# Antibody variants against a DUF4440 domain-containing protein

The target was a DUF4440 domain-containing protein from Bacillales, and the sequence used may cover only one domain of it. Its binding site spanned strands, loops and helical positions, mixing aromatic and aliphatic side chains with charged ones.

Target sequence: MSDDKEKILAVYQRINEAMVNKDTEMLDNIFNDNHKFLHMNGYQQSKQEWLEQIENEEMKYFKTMPQKITVTFNGNTAILICDNKIDARIYGIRNTWSMKVRMYFEKRGEEWFPVRASESTSI

Starting antibody Fv: VH: EVQLVQSGAEVKKPGASVKVSCKASGYSLNKGSSHWVRQAPGQGLEWIGGIFLLMDFTKYRQKFQGRVTMTADTSTSTVYMELSSLRSEDTAVYYCARALPIELGKRTVRTVSVWGQGTLVTVSS VL: DVQVTQSPSSLSASVGDRVTITCRSSQSVLDEDGLTYLSWYLHKPGKAPQLLIYEVSNRASGVPDRFSGSGSGTDFTLTISSLQPEDFATYYCMQNLELPLTFGQGTKVEIK

Co-folded model of the target and the binder:
């Protein structure tokens, strides 16, 4: 496992932990202000919308259980794909949501940062 | 003000299918979840399933698995329920409903809170 | 799956009466977020069901204060302090702790 892959996995783990801990300050710092959360049905959720919904517990995360993670590299860019099981109450309904998450990363110095958008679909 | 308006009553023969529509206004289909609940004559309310657009997810009660399909069209703000292989015991009023994080008086409601008017589906020979 | 059961299945009452309906769940509907996911609905023939009470005791918008909910754990109560003509209906409890959503069998409140 490359050092770069380990760094990307650590960022993804930190994101998931922040979701469960309702740490919107951490999430705000990790993602750029223009980052979009994209769904295959065409809906684009802004960072502000997502963080607000976490803060007011319209999206309450109890646990994440990554099942399979792959990372592919192209120079200083990378794509993380995770089959993730997410135990959450979303708009009042609790379920374990099975999601395929695609996240784009860019290397700056020795660190990796999520960029552009995160994409999710159910599996 | 959130409103759900359902399609009109249907009369079907056993073995046919029915597709009921539910047009939502006042709130995005992507925010919240849509549910279908039925009431057969002399019976209580029975949850059939729900569609969760943000999570790209649909869940059905096991007894309906294989006979029900729920879909949504965000461009028309309409959800659909299709029930196939109809039997006489499927005669019921079918309600669409939504779980919405809408609050009045500064409280967030975290349950099914808005209902359509109902659609009578009659299955008879 | 969580089951909920109501008692009584029906009752007769007069305008002005205090009415009490109970609901029992097969397991606690208290969740890790500290909230209890038990709701009450009013349903009249030919009308949409109407949310009365959510999270045990919170009245939905526009619901008169004669309706109140209480309880904890597995035992819950809907109370109508002074029954009005428009309150003759069937009442359902419902849990949304987890899917599938499940309703009680209903309590029909009839005019005496």
């Amino acid at each position: 496992m490359s050092d770069d892959k380990e760094k990307i996995l650590a960022v993804y783990q930190r994101i998931n932990e922040a979701m469960v801990n309702k740490d919107t300050e951490m999430l705000d710092n990790i993602f750029n202000d223009n980052h979009k959360f994209l769904h295959m049905n065409g809906y684009q959720q802004s960072k502000q919308e997502w963080l607000e919904q976490i803060e007011n517990e319209e999206m309450k995360y109890f646990k994440t259980m990554p099942q399979k993670i792959t990372v592919t590299f192209n120079g200083n860019t990378a794509i993380l794909i995770c089959d993730n099981k997410i135990d959450a109450r979303i708009y009042g309904i609790r379920n374990t949501w099975s999601m395929k998450v695609r996240m784009y990363f860019e290397k700056r110095g020795e660190e990796w940062f999520p960029v552009r958008a995160s994409e999710s679909t159910s599996i | 003000e959130v409103q759900l308006v359902q399609s009109g009553a249907e009369v079907k023969k056993p073995g046919a299918s029915v597709k009921v529509s539910c047009k939502a206004s006042g709130y995005s289909l992507n925010k919240g979840s849509s549910h279908w609940v039925r009431q057969a004559p002399g019976q209580g309310l029975e949850w059939i399933g729900g569609i969760f657009l943000l999570m790209d997810f649909t869940k059905y009660r096991q007894k309906f698995q294989g006979r029900v399909t729920m879909t949504a069209d965000t461009s028309t703000s309409t959800v659909y329920m299709e029930l196939s292989s109809l039997r006489s015991e499927d005669t019921a009023v079918y309600y669409c409903a939504r779980a919405l994080p809408i609050e009045l008086g500064k409280r967030t409601v975290r349950t099914v809170s808005v209902w359509g008017q109902g659609t009578l589906v009659t299955v008879s020979s | 799956d969580v089951q909920v059961t109501q008692s009584p299945s029906s009752l007769s009452a007069s305008v002005g009466d205090r009415v009490t309906i109970t609901c029992r769940s097969s397991q606690s509907v208290l969740d890790e977020d500290g909230l209890t996911y038990l709701s009450w609905y009013l349903h009249k023939p030919g009308k949409a069901p109407q949310l009365l009470i959510y999270e045990v005791s919170n009245r939905a918008s526009g619901v008169p204060d004669r309706f109140s909910g209480s309880g904890s754990g597995t035992d819950f109560t809907l109370t109508i302090s002074s029954l009005q003509p428009e309150d003759f209906a069937t009442y359902y409890c419902m849990q949304n702790l987890e899917l599938p959503l499940t309703f009680g069998q209903g309590t029909k409140v009839e005019i005496k």

All structures and binding outcomes described here were computed, not measured. Binder residues are marked HC (heavy chain) or LC (light chain), and unmarked residues belong to the target. Numbering is sequential along each chain. Each candidate was built on the best design so far and compared with it, and its changes were carried forward only if it ranked better.

## 1. HC Leu54 and LC Leu99

With tyrosine in place of HC Leu54 and histidine in place of LC Leu99, the candidate ranked worse. In CDR-H2, the leucine had lain against His39, Tyr43, Met59 and Tyr91. Tyrosine kept these neighbours, reached Ile90 and hydrogen-bonded to His39 and Gln45. In CDR-L3, histidine gave up leucine's contact with Ile93 and only grazed Arg94 and Asn95. That hydrophobic loss may have outweighed the gains, but neither change was tested alone.

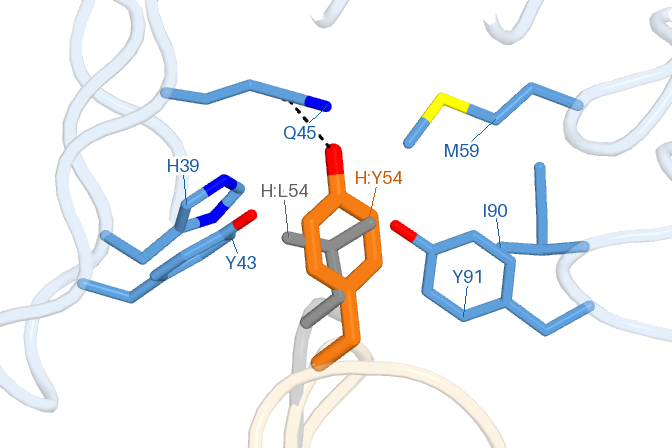
Tyrosine (orange) in place of HC Leu54 (gray), with target residues including His39, Tyr43 and Gln45 in blue. Only one of the repeated predictions is pictured each time, with dashes for its possible hydrogen bonds; the description keeps to bonds found in a majority of the models.

## 2. HC Asn30 and HC Leu54

Isoleucine in place of HC Asn30 and phenylalanine in place of HC Leu54 made predicted binding stronger, and both were kept. In CDR-H1, isoleucine traded a hydrogen bond to Asn41 for packing against it and stayed beside Tyr43. Phenylalanine retained leucine's packing partners but lost the backbone hydrogen bond to His39. Elsewhere, HC Ile102 gained contacts with Asn56 and Glu58. Burying more nonpolar surface may have helped.

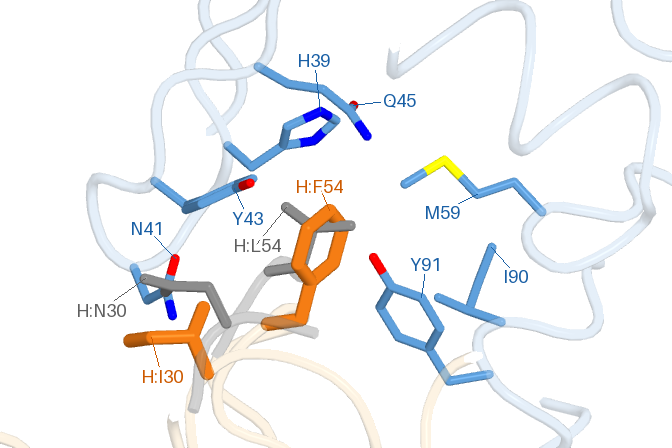
Isoleucine in place of HC Asn30 and phenylalanine in place of HC Leu54, near His39, Asn41, Tyr43 and Tyr91.

## 3. HC Leu104 and LC Asn96

This candidate carried isoleucine in place of both HC Leu104 and LC Asn96, and it ranked far worse. HC position 104, in CDR-H3, had no lasting target contact with either side chain. LC Asn96, in CDR-L3, had made a backbone hydrogen bond to Arg89, whereas isoleucine held no steady contact. A branched, nonpolar residue may have distorted that loop, although the heavy-chain change could also have contributed.

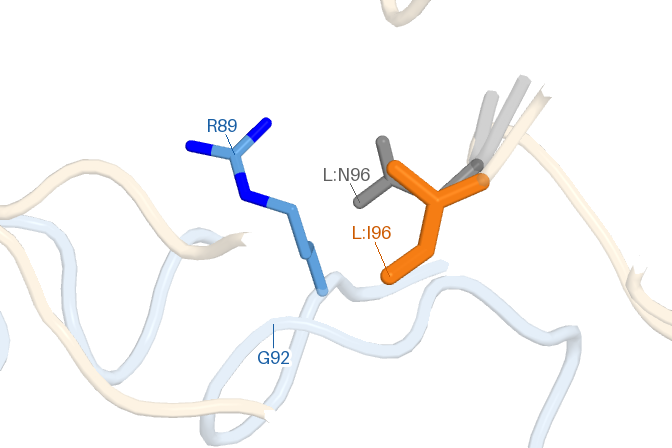
Isoleucine in place of LC Asn96, shown with Arg89 and Gly92.

## 4. HC Leu104

Histidine in place of HC Leu104 ranked better and was carried forward. Neither residue touched the target consistently, so direct contacts did not explain the result. The packing shifted elsewhere: HC Ser33 met Ile93 and HC Phe52 reached Ile90 and Tyr91, while HC Pro101 left Tyr91 and HC Ile102 left Asn56. An indirect effect on loop shape was possible.

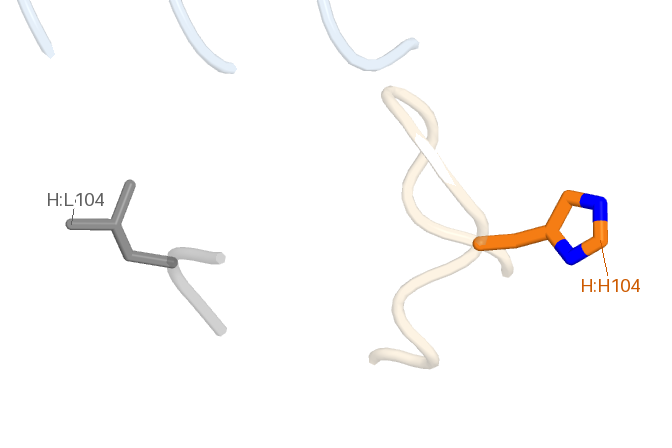
Histidine in place of HC Leu104, with the old binder laid onto the new pose and no target residue near enough to draw.

## 5. HC Met55 and LC Leu35

Phenylalanine in place of both HC Met55 and LC Leu35 left predicted binding about the same. In CDR-H2, the ring covered Ile90, Trp97 and Met99 as methionine had, and a backbone hydrogen bond to Ser122 appeared. In CDR-L1, the other ring merely brushed Glu57, where leucine had had no steady partner. The patch around Trp97 seemed to accept either hydrophobic side chain.

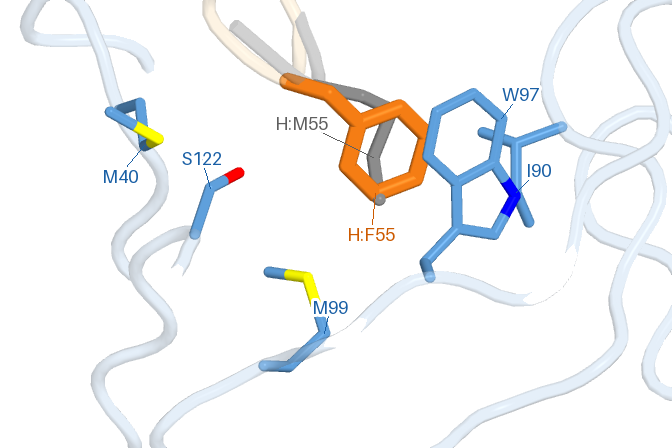
Phenylalanine in place of HC Met55, beside Ile90, Trp97, Met99 and Ser122.

## 6. HC Lys31 and HC Phe54

With tryptophan in place of HC Lys31 and arginine in place of HC Phe54, the ranking hardly moved. Tryptophan lost lysine's salt bridge to Glu49 and hydrogen bond to Tyr43, but rested against Tyr43, Gln45 and Tyr91. Arginine hydrogen-bonded to His39 and Gln45 while giving up packing on Tyr43, Met59 and Ile90. Gains and losses may have cancelled.

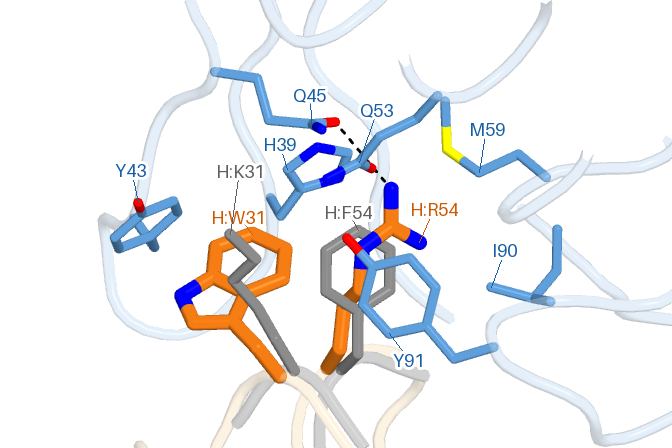
Tryptophan in place of HC Lys31 and arginine in place of HC Phe54, near His39, Tyr43, Gln45 and Tyr91.

## 7. HC Phe57 and LC Tyr37

Isoleucine in place of HC Phe57, together with glutamate in place of LC Tyr37, gave weaker predicted binding. Isoleucine kept the CDR-H2 contact with Trp97 but lost Asn95. The tyrosine had both packed against Arg89 and hydrogen-bonded to it, whereas glutamate scarcely reached it. The backbone hydrogen bonds from LC Asn96 and LC Leu97 to Arg89 also disappeared. An opposite charge was apparently no substitute for the ring's reach, though either change could have caused the decline.

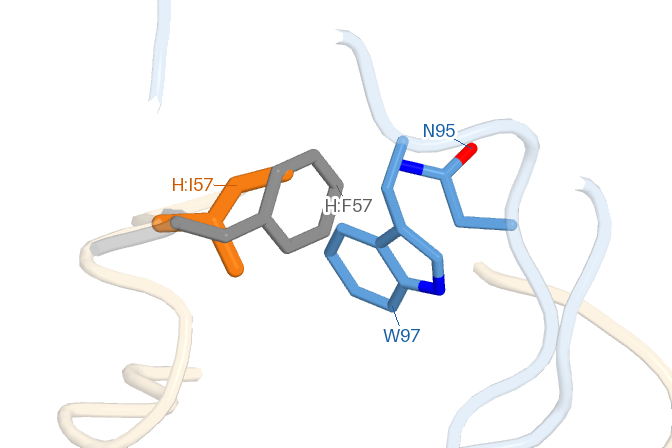
Isoleucine in place of HC Phe57, with Asn95 and Trp97.

## 8. HC Asp56 and HC Lys106

A candidate with asparagine in place of HC Asp56 and serine in place of HC Lys106 ranked about level with the best design so far. Aspartate had touched Met40 and hydrogen-bonded to Ser122, while asparagine only skimmed Ser122. Lysine and serine both made marginal contact around Asn56. The bond to Ser122 therefore appeared dispensable.

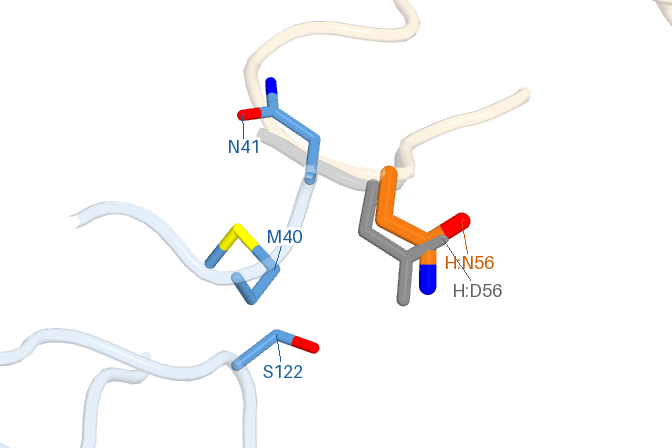
Asparagine in place of HC Asp56, near Met40, Asn41 and Ser122.

## 9. HC Thr108 and LC Leu97

Valine in place of HC Thr108 and glycine in place of LC Leu97 made little difference to predicted binding. Valine, similar in shape but lacking a hydroxyl, lost the side-chain hydrogen bond to Asn56 and preserved the backbone one, along with packing on Glu58. Glycine lost the backbone bond to Arg89. A new salt bridge between LC Asp31 and Lys60 may have compensated.

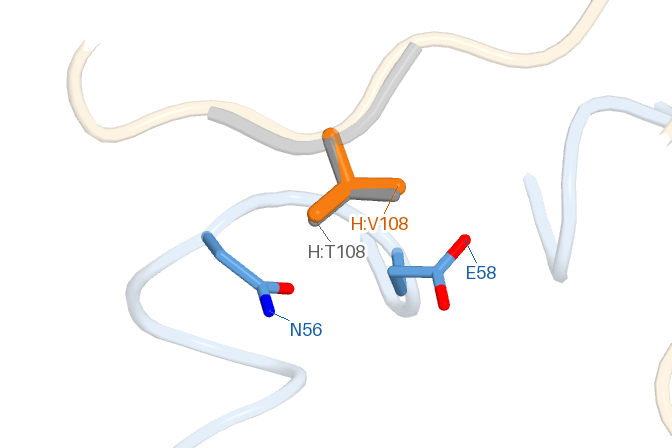
Valine in place of HC Thr108, beside Asn56 and Glu58.

## 10. HC Phe54

Leucine in place of HC Phe54, a return to the starting residue, ranked about the same. It held on to His39, Tyr43 and Tyr91 but not Met59 or Ile90, so the ring's extra reach seemed to add little. This suggested that HC Ile30 had mattered more in candidate 2, although the background had since changed.

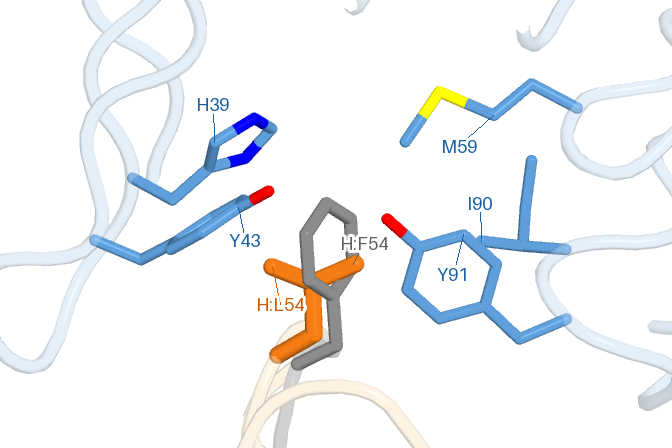
Leucine in place of HC Phe54, among His39, Tyr43, Met59, Ile90 and Tyr91.

## 11. HC Phe52 and HC Phe54

With leucine in place of both HC Phe52 and HC Phe54, predicted binding was stronger, and the pair was retained. HC Leu52 met Ile90, Tyr91, Ile93 and Trp97, just as the ring had. HC Leu54 again lost Met59 and Ile90, but now formed backbone hydrogen bonds with Met40 and Asn41, while HC Leu53 lost its own to Asn41. Since HC Leu54 alone had been neutral, the gain depended on HC Leu52, whose smaller size may have let CDR-H2 settle against the target backbone.

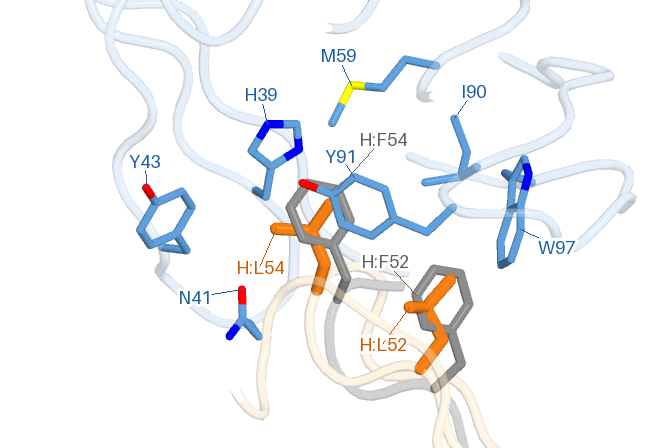
Leucine in place of HC Phe52 and HC Phe54, near Asn41, Ile90, Tyr91 and Trp97.

## 12. LC Asp33

Isoleucine in place of LC Asp33 left the ranking essentially unchanged. Packing at this CDR-L1 position moved from Phe62 to Lys60, and LC Asp31 lost its salt bridges to Arg89 and Arg94. Those bridges may have contributed little, or the new packing offset their loss.

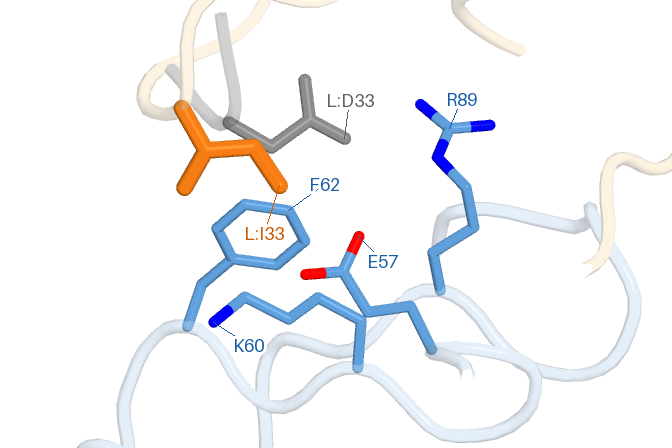
Isoleucine in place of LC Asp33, with Lys60, Phe62 and Arg89.

## 13. LC Leu35

With phenylalanine in place of LC Leu35 as the only change, predicted binding stayed much the same. Both side chains just grazed Glu57, so the larger ring probably had little surface to bury.

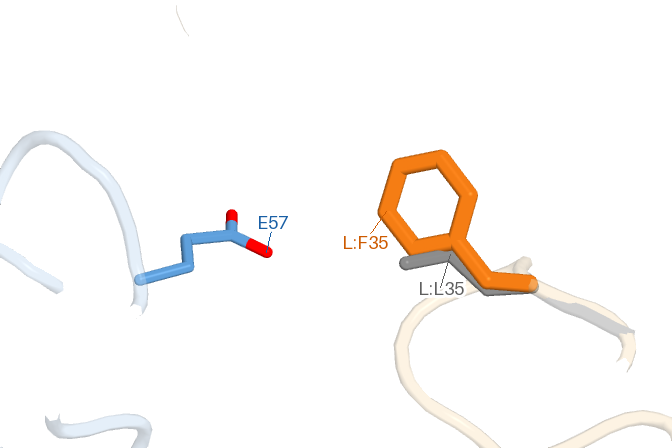
Phenylalanine in place of LC Leu35, near Glu57.

## 14. HC His104 and LC Glu32

Leucine in place of HC His104 and aspartate in place of LC Glu32 ranked worse. HC position 104 still lacked a steady contact. Aspartate, one carbon shorter than glutamate, stayed on Phe62 and no longer sat close to the like-charged Asp87, but lost the salt bridge to Arg94. That loss may have hurt, though undoing candidate 4 could also have explained the result.

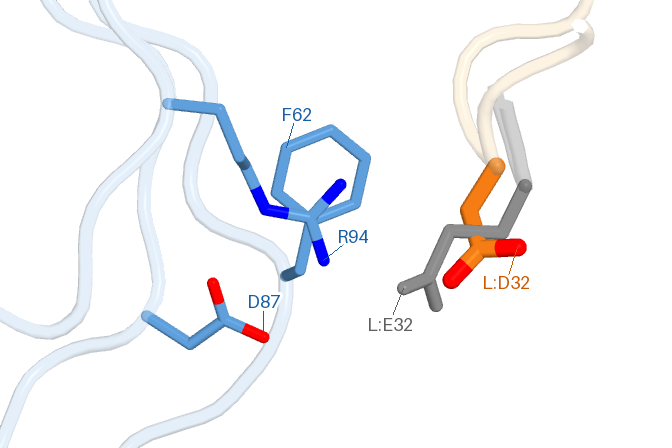
Aspartate in place of LC Glu32, with Phe62, Asp87 and Arg94.

## The best design and what the predictions favored

Candidate 11 was the best overall and ranked far better than the start, with a confidently predicted interface. It differed from the start by HC Ile30, HC Leu52 and HC His104.

Final sequence: VH: EVQLVQSGAEVKKPGASVKVSCKASGYSLIKGSSHWVRQAPGQGLEWIGGILLLMDFTKYRQKFQGRVTMTADTSTSTVYMELSSLRSEDTAVYYCARALPIEHGKRTVRTVSVWGQGTLVTVSS VL: DVQVTQSPSSLSASVGDRVTITCRSSQSVLDEDGLTYLSWYLHKPGKAPQLLIYEVSNRASGVPDRFSGSGSGTDFTLTISSLQPEDFATYYCMQNLELPLTFGQGTKVEIK

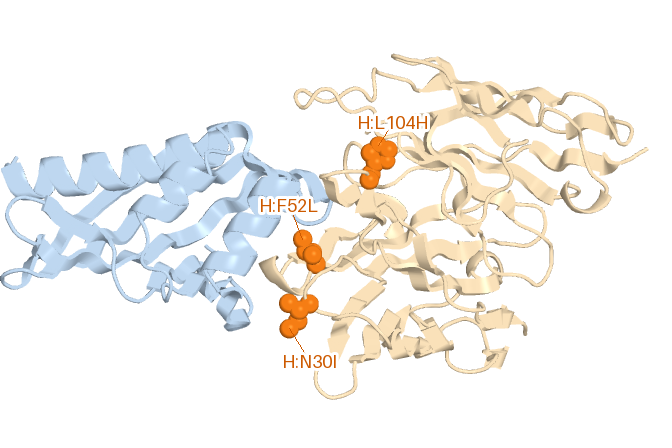
The whole final complex, with the target pale blue, the binder pale orange and side chains that differ from the start as orange spheres.

The predictions favored a hydrophobic CDR-H2 over Ile90, Tyr91, Ile93 and Trp97: leucine at HC 52 paired with leucine at HC 54, methionine or phenylalanine at HC 55, and probably an aromatic ring at HC 57. Nonpolar HC Ile30 suited Tyr43, and histidine was preferred to leucine at HC 104 despite having no steady contact.

On the light chain, the favored design held Arg89 with aromatic LC Tyr37 and polar LC Asn96, reached Arg94 with acidic LC Glu32, and covered Ile93 with LC Leu99. Candidates that replaced any of these ranked worse, always alongside a second change, so the predictions argued tentatively against disturbing them. Extra bulk at LC 35 brought no predicted benefit, and additional contacts alone did not ensure a better rank.